# Mutating a minibinder against a bacterial Trm112 family protein

The binder covers a surface of a bacterial Trm112 family protein that is made mostly of loops, with some helical residues alongside. Leucine, isoleucine, proline and methionine side chains give it a hydrophobic character, and several acidic residues add negative charge.

Target sequence: MMVSPELIEILACPETKQPVKLAEQDLVNKLNGLIEQGRLTNRAGKPVKDKMDAGLVREDGKFLYPIVEDIPVMLIDEGIPLEPL

Starting binder, 94 residues: SAEELMAAAQTAINLISGRPAARRIHEAARRISSRLRRGERPSPDDVRELHDLVEDALIEFFPREIEEAARDLGTGEFTPEFMMAILRRALARQ

Structure prediction before any mutation:
């Protein structure tokens, strides 16, 4: 069950309510590489353990919310800051 | 349908992301999606659990929106369609 475009239009950053859009594959691949190395942390300071199928990037480009097993992880603490990357 | 319930669940999580209920709904939705990705049908018990978690969250956090949606649709039954009507009102109020 893939995340439909209709759902993506409804979803927003759980913190700021900014719109989100699908991440480009290059970014997903980069983040999954960091996950494999144990070098990606989420906003809560916790290591990200699950590789993502895709991601939702906040309109301002500062945070990504992973899609894992076709489920968007729309939880504030699970957001991945993109600025240090 | 299970697909419609999953959309309602994700919308609810998005609206209440700071509450413990959001994580419970997220985990229940993950169990259903995991089976679907393996080519299996969703467990009826898992679907019922997800439904009940979403319903409980709507009752707790959006009672005004429930009342409004029930009046407009003429029903109090928590179908995924009714759930989405509640959630659209909650989104508009943000």
């Amino acid at each position: 069950m893939m995340v439909s475009p209709e759902l993506i239009e409804i979803l927003a950053c759980p913190e700021t309510k900014q719109p989100v859009k699908l991440a480009e594959q290059d970014l997903v691949n980069k983040l999954n590489g960091l996950i494999e190395q144990g070098r990606l942390t989420n906003r809560a300071g916790k290591p990200v353990k699950d590789k993502m199928d895709a991601g939702l990037v906040r309109e301002d480009g500062k945070f990504l919310y992973p899609i894992v097993e076709d489920i968007p992880v729309m939880l504030i603490d699970e957001g991945i800051p993109l600025e240090p990357l | 349908s299970a697909e419609e319930l999953m959309a309602a669940a994700q919308t609810a999580i998005n609206l209440i992301s700071g509450r413990p209920a959001a994580r419970r709904i997220h985990e229940a939705a993950r169990r259903i999606s995991s089976r679907l990705r393996r080519g299996e049908r969703p467990s009826p018990d898992d679907v019922r659990e997800l439904h009940d978690l979403v319903e409980d969250a709507l009752i707790e956090f959006f009672p005004r929106e429930i009342e409004e949606a029930a009046r407009d649709l003429g029903t109090g039954e928590f179908t995924p369609e009714f759930m989405m009507a509640i959630l659209r009102r909650a989104l508009a109020r943000q």

The binder's first helix lies against target Leu7, Ile10, Leu11, Pro72 and Met74. Its second helix meets target Ile71, Val73 and Leu75, along with acidic residues such as Glu69, Asp70 and Glu78. All structures and binding effects here are computed, and however reasonable they look, none has been measured.

Each step modifies the template, meaning the best design so far, and is compared with it.

## 1. Met6→Val and Gln10→Thr

Both mutations fall in the binder's first helix, where Met6 touches target Met1 and Gln10 rests against target Leu7 and Pro72. The pair ranks better and becomes the template. Val6 and Thr10 keep those contacts, and Thr10 adds target Leu11. Elsewhere, binder Asn14 reaches target Met74, and binder Leu91 reaches target Ile10. Shorter side chains may let the helix settle closer, though neither mutation can be credited alone.

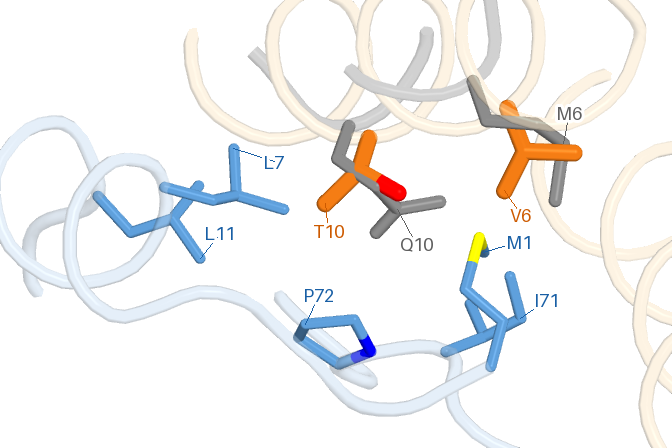
Met6→Val and Gln10→Thr near target Met1, Leu7, Leu11 and Pro72, with old side chains gray, new ones orange and target residues blue. Throughout, dashed lines are the polar contacts of just the one model drawn; the text follows the consensus of the predictions, so the two can differ.

## 2. Ser17→Gln and Ser33→Arg

Binder Ser17, in the loop after the first helix, grazes target Pro14, Met74, Leu75 and Ile76. Ser33, in the second helix, hydrogen-bonds to the backbone of target Glu69 and touches Ile71. This variant ranks far worse, so the template stands. No reliable bound arrangement emerges. Crowding at one or both small residues is a possible cause.

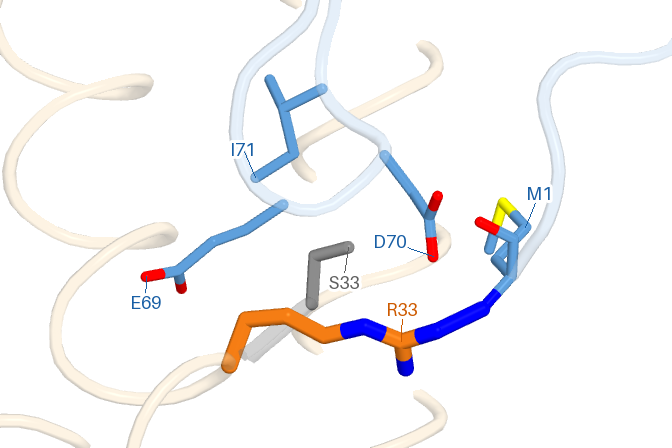
Ser33→Arg with target Met1, Glu69, Asp70 and Ile71.

## 3. Ala29→Tyr

Ala29, in the binder's second helix, makes only faint contact with target Ile71. Tyrosine is far inferior by the score and is dropped. The binder's placement becomes uncertain, perhaps because an aromatic ring cannot fit where a methyl group faces the target.

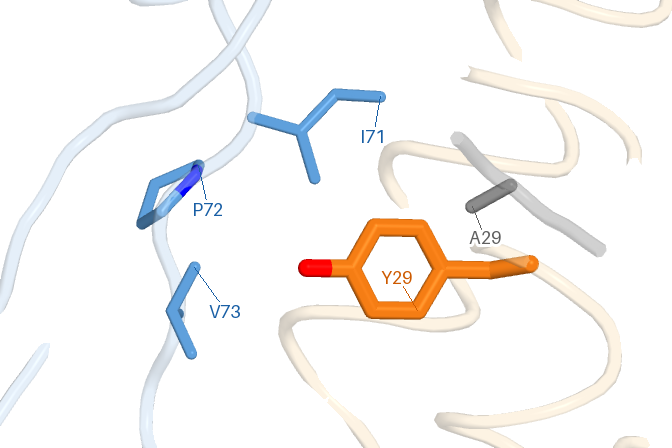
Ala29→Tyr beside target Ile71, Pro72 and Val73.

## 4. Ser34→Arg

Binder Ser34, also in the second helix, just reaches target Glu69. The mutation is expected to enhance affinity and joins the template. Arg34 lies along Glu69 and forms a salt bridge with it. Its length and positive charge probably suit an acidic group that serine can hardly engage.

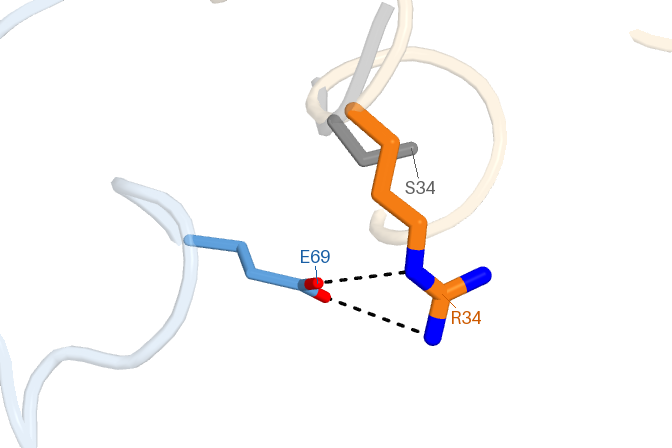
Ser34→Arg beside target Glu69.

## 5. Asn14→Ile

In the first helix, binder Asn14 contacts target Leu11 and Met74 and hydrogen-bonds to the backbone of Ala12. Isoleucine ranks worse and is not kept. It touches target Leu11, Ala12, Lys17 and Met74, but the hydrogen bond is gone. Among other shifts, binder Thr10 loses target Leu7 and Leu11. The new nonpolar contact apparently fails to repay these losses.

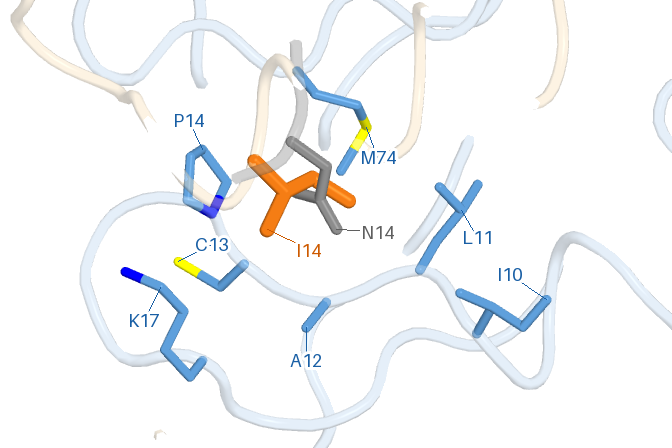
Asn14→Ile among target Leu11, Ala12, Lys17 and Met74.

## 6. Ile13→Leu

Binder Ile13 sits in the first helix against target Met74 and Leu75. With leucine the design ranks far worse, and the template is unchanged. Leu13 touches the same residues, so the contacts do not explain the drop. Moving the side chain's branch point may spoil a close fit.

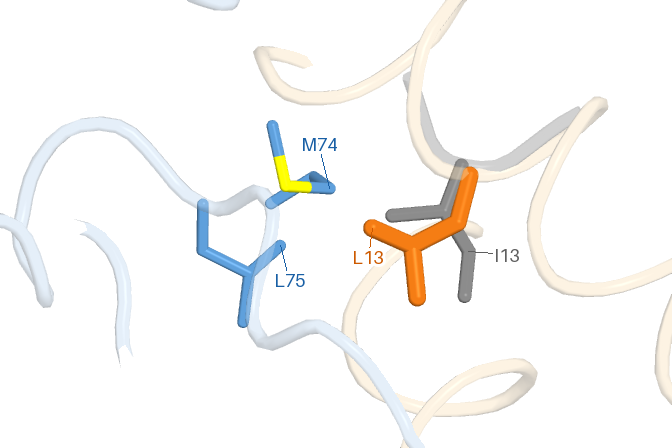
Ile13→Leu against target Met74 and Leu75.

## 7. Ser33→Asn and Arg37→Ser

On the second helix, binder Ser33 meets target Ile71 and the Glu69 backbone, while Arg37 touches target Glu69 and forms salt bridges with Asp53 and Asp70. Together the mutations are expected to reduce affinity sharply, and neither is kept. Asn33 preserves serine's contacts, whereas Ser37 has no lasting hold on the target. The lost salt bridges are the likelier cause, although the pair does not isolate them.

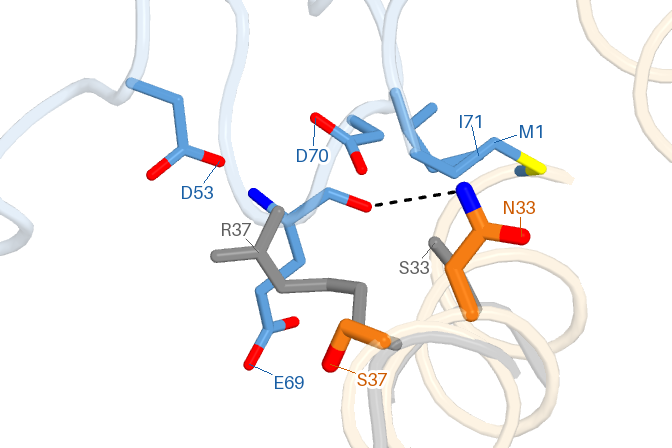
Ser33→Asn and Arg37→Ser with target Asp53, Glu69, Asp70 and Ile71.

## 8. Arg23→Pro

Arg23, early in the binder's second helix, forms a salt bridge with target Glu78. The proline variant is inferior by the score, so arginine stays. Pro23 only brushes target Leu75. Losing the charge pair probably matters, and proline's constrained backbone may contribute.

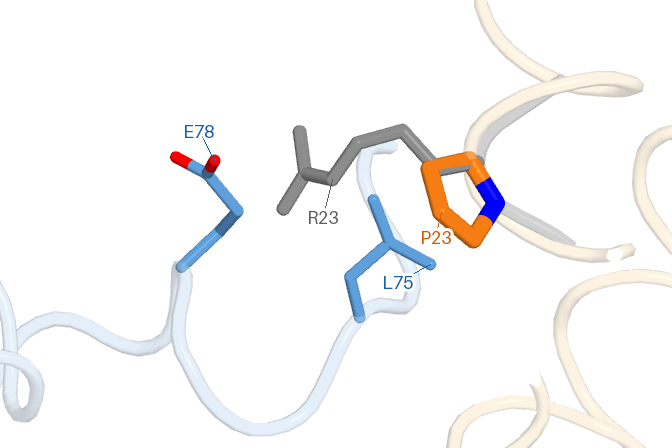
Arg23→Pro near target Leu75 and Glu78.

## 9. Asn14→Trp

Binder Asn14 lies against target Leu11 and Met74, hydrogen-bonded to the Ala12 backbone. Tryptophan ranks far worse and is set aside. It retains a hydrogen bond to Ala12 and extends to target Pro14 and Lys17, but binder Ile13 loses target Met74 and binder His26 loses target Leu75. The large ring seems to gain its contacts by displacing other parts of the interface.

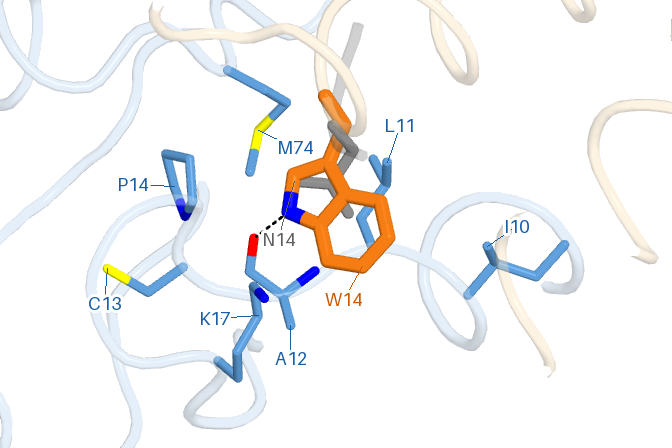
Asn14→Trp among target Leu11, Ala12, Pro14, Lys17 and Met74.

## 10. Arg34→Asn

Binder Arg34, carried since step 4, pairs with target Glu69. Replacing it is expected to reduce affinity, and the template keeps arginine. Asn34 still touches Glu69, with a hydrogen bond in place of the salt bridge. Alongside the serine comparison, this suggests that positive charge is worth more here than polarity alone.

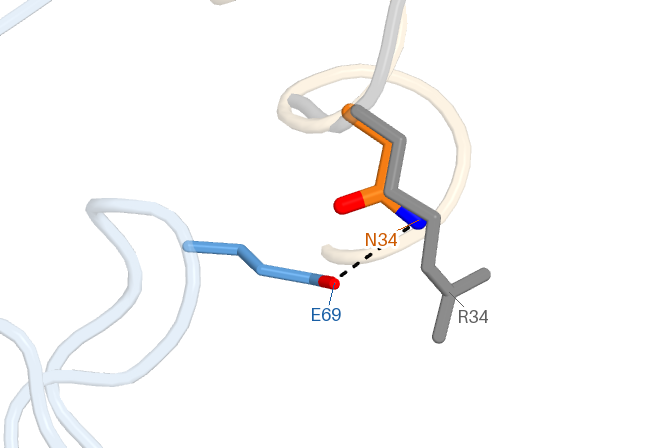
Arg34→Asn beside target Glu69.

## 11. His26→Glu and Ala29→Gly

In the second helix, binder His26 rests on target Ile71, Val73 and Leu75, and Ala29 skims target Ile71. By the score the pair is far inferior, and it is discarded. The complex cannot be modelled with confidence. Glutamate may be poorly tolerated against hydrophobic residues, and glycine may loosen the helix, but the effects cannot be separated.

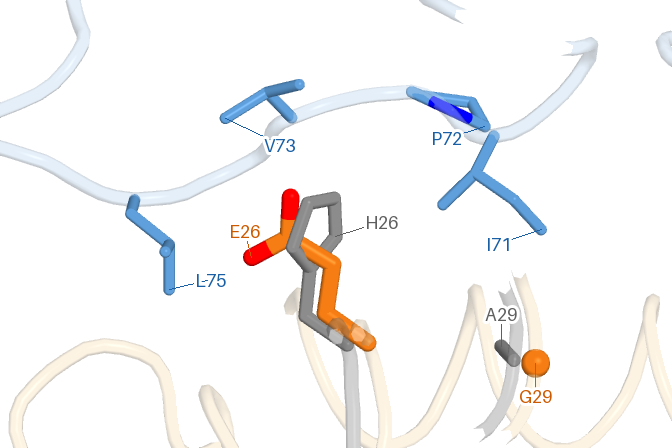
His26→Glu and Ala29→Gly with target Ile71, Pro72, Val73 and Leu75.

## 12. Arg30→Leu

From the second helix, binder Arg30 forms salt bridges with target Asp50 and Glu69 and contacts Val68 and Ile71. Leucine ranks about the same, leaving the template as it is. Of those contacts, Leu30 retains only Ile71. Either these salt bridges contribute little overall, or leucine's hydrophobic contact makes up for them.

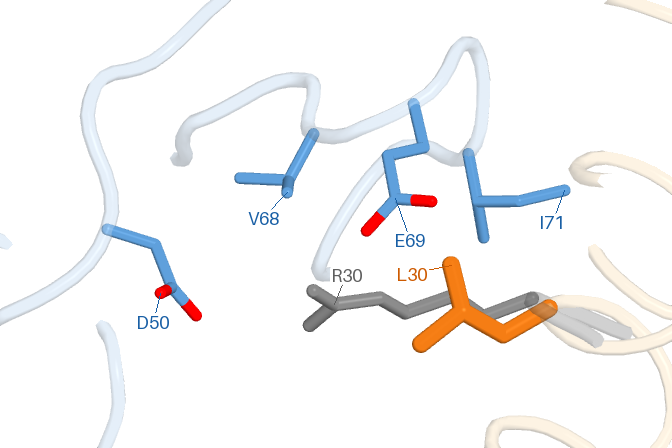
Arg30→Leu near target Asp50, Val68, Glu69 and Ile71.

## 13. Thr10→Phe and Asn14→Trp

Binder Thr10 touches target Leu7, Leu11 and Pro72, and a helical turn away Asn14 engages target Leu11, Ala12 and Met74. The combination ranks far worse and is not carried forward. It yields no dependable binding geometry. Trp14 is already strongly unfavorable alone, so this step says little about phenylalanine.

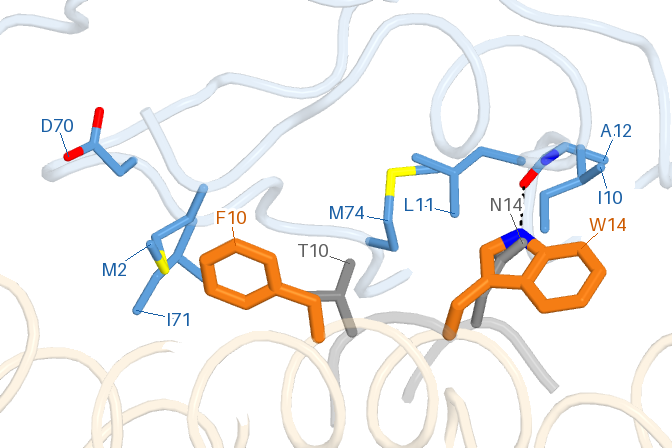
Thr10→Phe and Asn14→Trp with target Ile10, Leu11, Ala12, Ile71 and Met74.

## 14. Thr10→Phe and Ser17→Glu

Binder Thr10 sits among target Leu7, Leu11 and Pro72, while the binder's loop residue Ser17 touches target Pro14. These mutations are expected to reduce affinity greatly, and the template stands. Again the binder has no trustworthy placement. Every variant that enlarges position 10 to a ring or lengthens position 17 has fared poorly, which hints at limited room, but each also carries a second mutation.

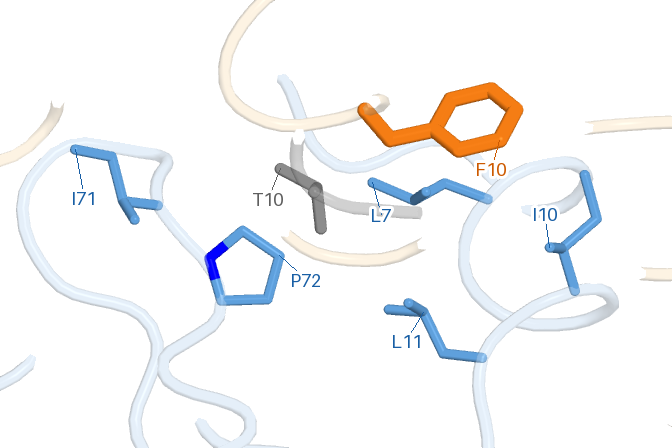
Thr10→Phe among target Leu7, Ile10, Leu11, Ile71 and Pro72.

## 15. Thr11→Val

Thr11, in the binder's first helix, lightly contacts target Leu7 and Ile10. Valine is superior by the score and enters the template. Val11 rests more fully against target Ile10. Exchanging a hydroxyl for a methyl preserves the branched shape and probably gives this hydrophobic patch a more compatible partner.

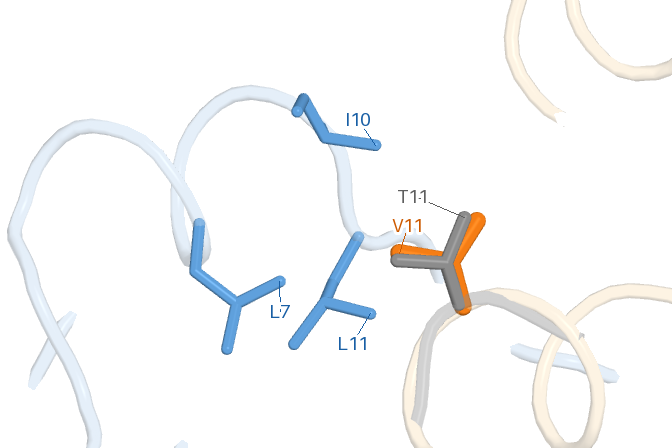
Thr11→Val beside target Leu7, Ile10 and Leu11.

## 16. Ile13→Val and Phe78→Tyr

Binder Ile13 contacts target Met74 and Leu75, whereas Phe78, in a binder loop, has no persistent contact with the target. The pair ranks better, and both are carried forward. Val13 keeps isoleucine's partners, and Tyr78 stays off the interface. Binder Ser17 now touches target Ile76 and hydrogen-bonds to the backbones of Met74 and Ile76, while binder Thr10 loses target Leu7. The smaller valine may let the nearby loop approach, though a contribution from Tyr78 cannot be excluded.

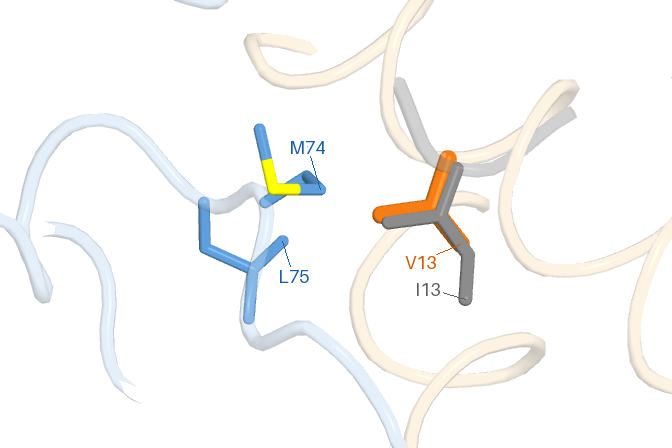
Ile13→Val against target Met74 and Leu75.

## 17. Arg30→Asp

Binder Arg30 pairs with target Asp50 and Glu69 and lies against Val68 and Ile71. Aspartate ranks worse, so arginine remains. Asp30 makes only glancing contact with target Val68, Glu69 and Ile71. Since leucine is tolerated without the salt bridges, the likelier costs are negative charge beside an acidic patch and weaker contact with Ile71.

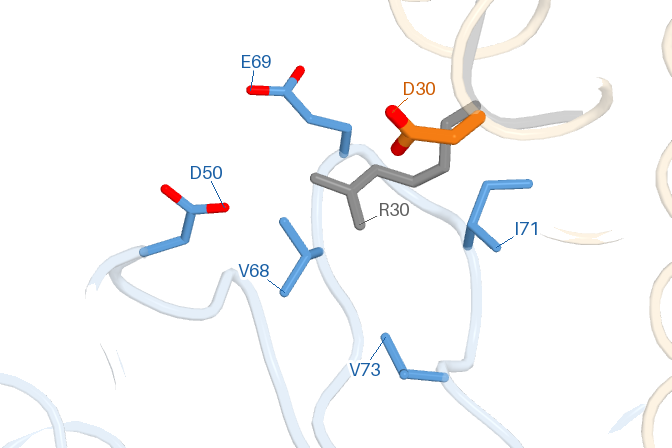
Arg30→Asp near target Asp50, Val68, Glu69 and Ile71.

## 18. Ser33→Arg

Binder Ser33 hydrogen-bonds to the backbone of target Glu69 and touches Ile71. The mutation is expected to reduce affinity and is not adopted. Arg33 touches both residues but loses the hydrogen bond and forms no salt bridge. Binder His26 also loses target Ile71, and binder Arg37 lies less closely against target Asp70. Unlike at position 34, arginine seems to disturb its neighbors without finding a charge partner.

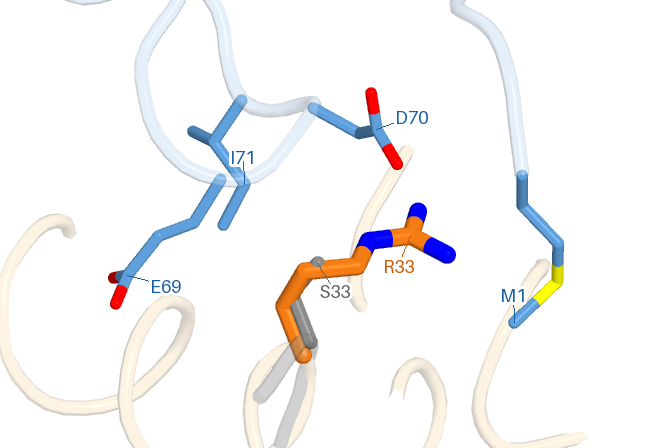
Ser33→Arg with target Met1, Glu69, Asp70 and Ile71.

## The best design and what this target wants

The template from step 16 is the best overall and ranks far better than the start, with a confidently predicted interface. It carries Met6→Val, Gln10→Thr, Thr11→Val, Ile13→Val, Ser34→Arg and Phe78→Tyr.

Final binder: SAEELVAAATVAVNLISGRPAARRIHEAARRISRRLRRGERPSPDDVRELHDLVEDALIEFFPREIEEAARDLGTGEYTPEFMMAILRRALARQ

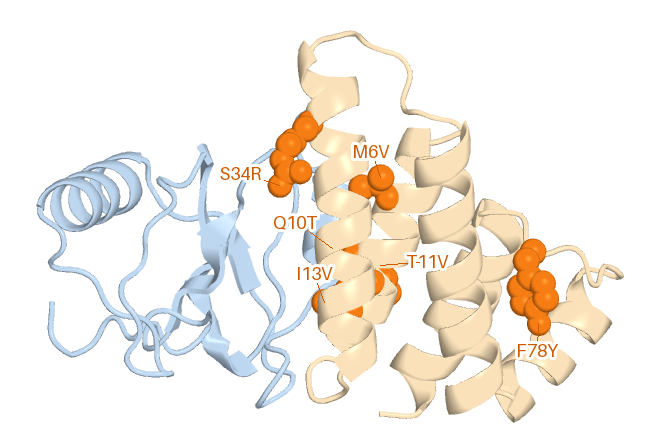
The whole final complex, with the target pale blue, the binder pale orange and side chains that differ from the start as orange spheres.

Along the binder's first helix, the predictions favor compact side chains that branch near the backbone: Thr10 against target Leu11 and Pro72, Val11 against target Ile10, and Val13 against target Met74 and Leu75. Of these, only Val11 is shown to help by itself. Small polar residues appear suited to the target's exposed backbone, with binder Asn14 bonding to Ala12, Ser17 to Met74 and Ile76, and Ser33 to Glu69.

Along the second helix, the predictions favor arginine where it reaches the target's acids: binder position 23 for Glu78, 34 for Glu69, and probably 37 for Asp53 and Asp70. Position 30 accepts arginine or leucine. Binder His26 and Ala29 seem best retained over the target's hydrophobic stretch from Ile71 to Leu75.

The predictions disfavor leucine at binder position 13, isoleucine or tryptophan at 14, proline at 23, tyrosine at 29, aspartate at 30 and arginine at 33. Paired mutations also caution against a ring at 10, longer side chains at 17 and an acid at 26. Overall, they favor a close fit, preserved backbone hydrogen bonds and well-placed positive charge over added bulk.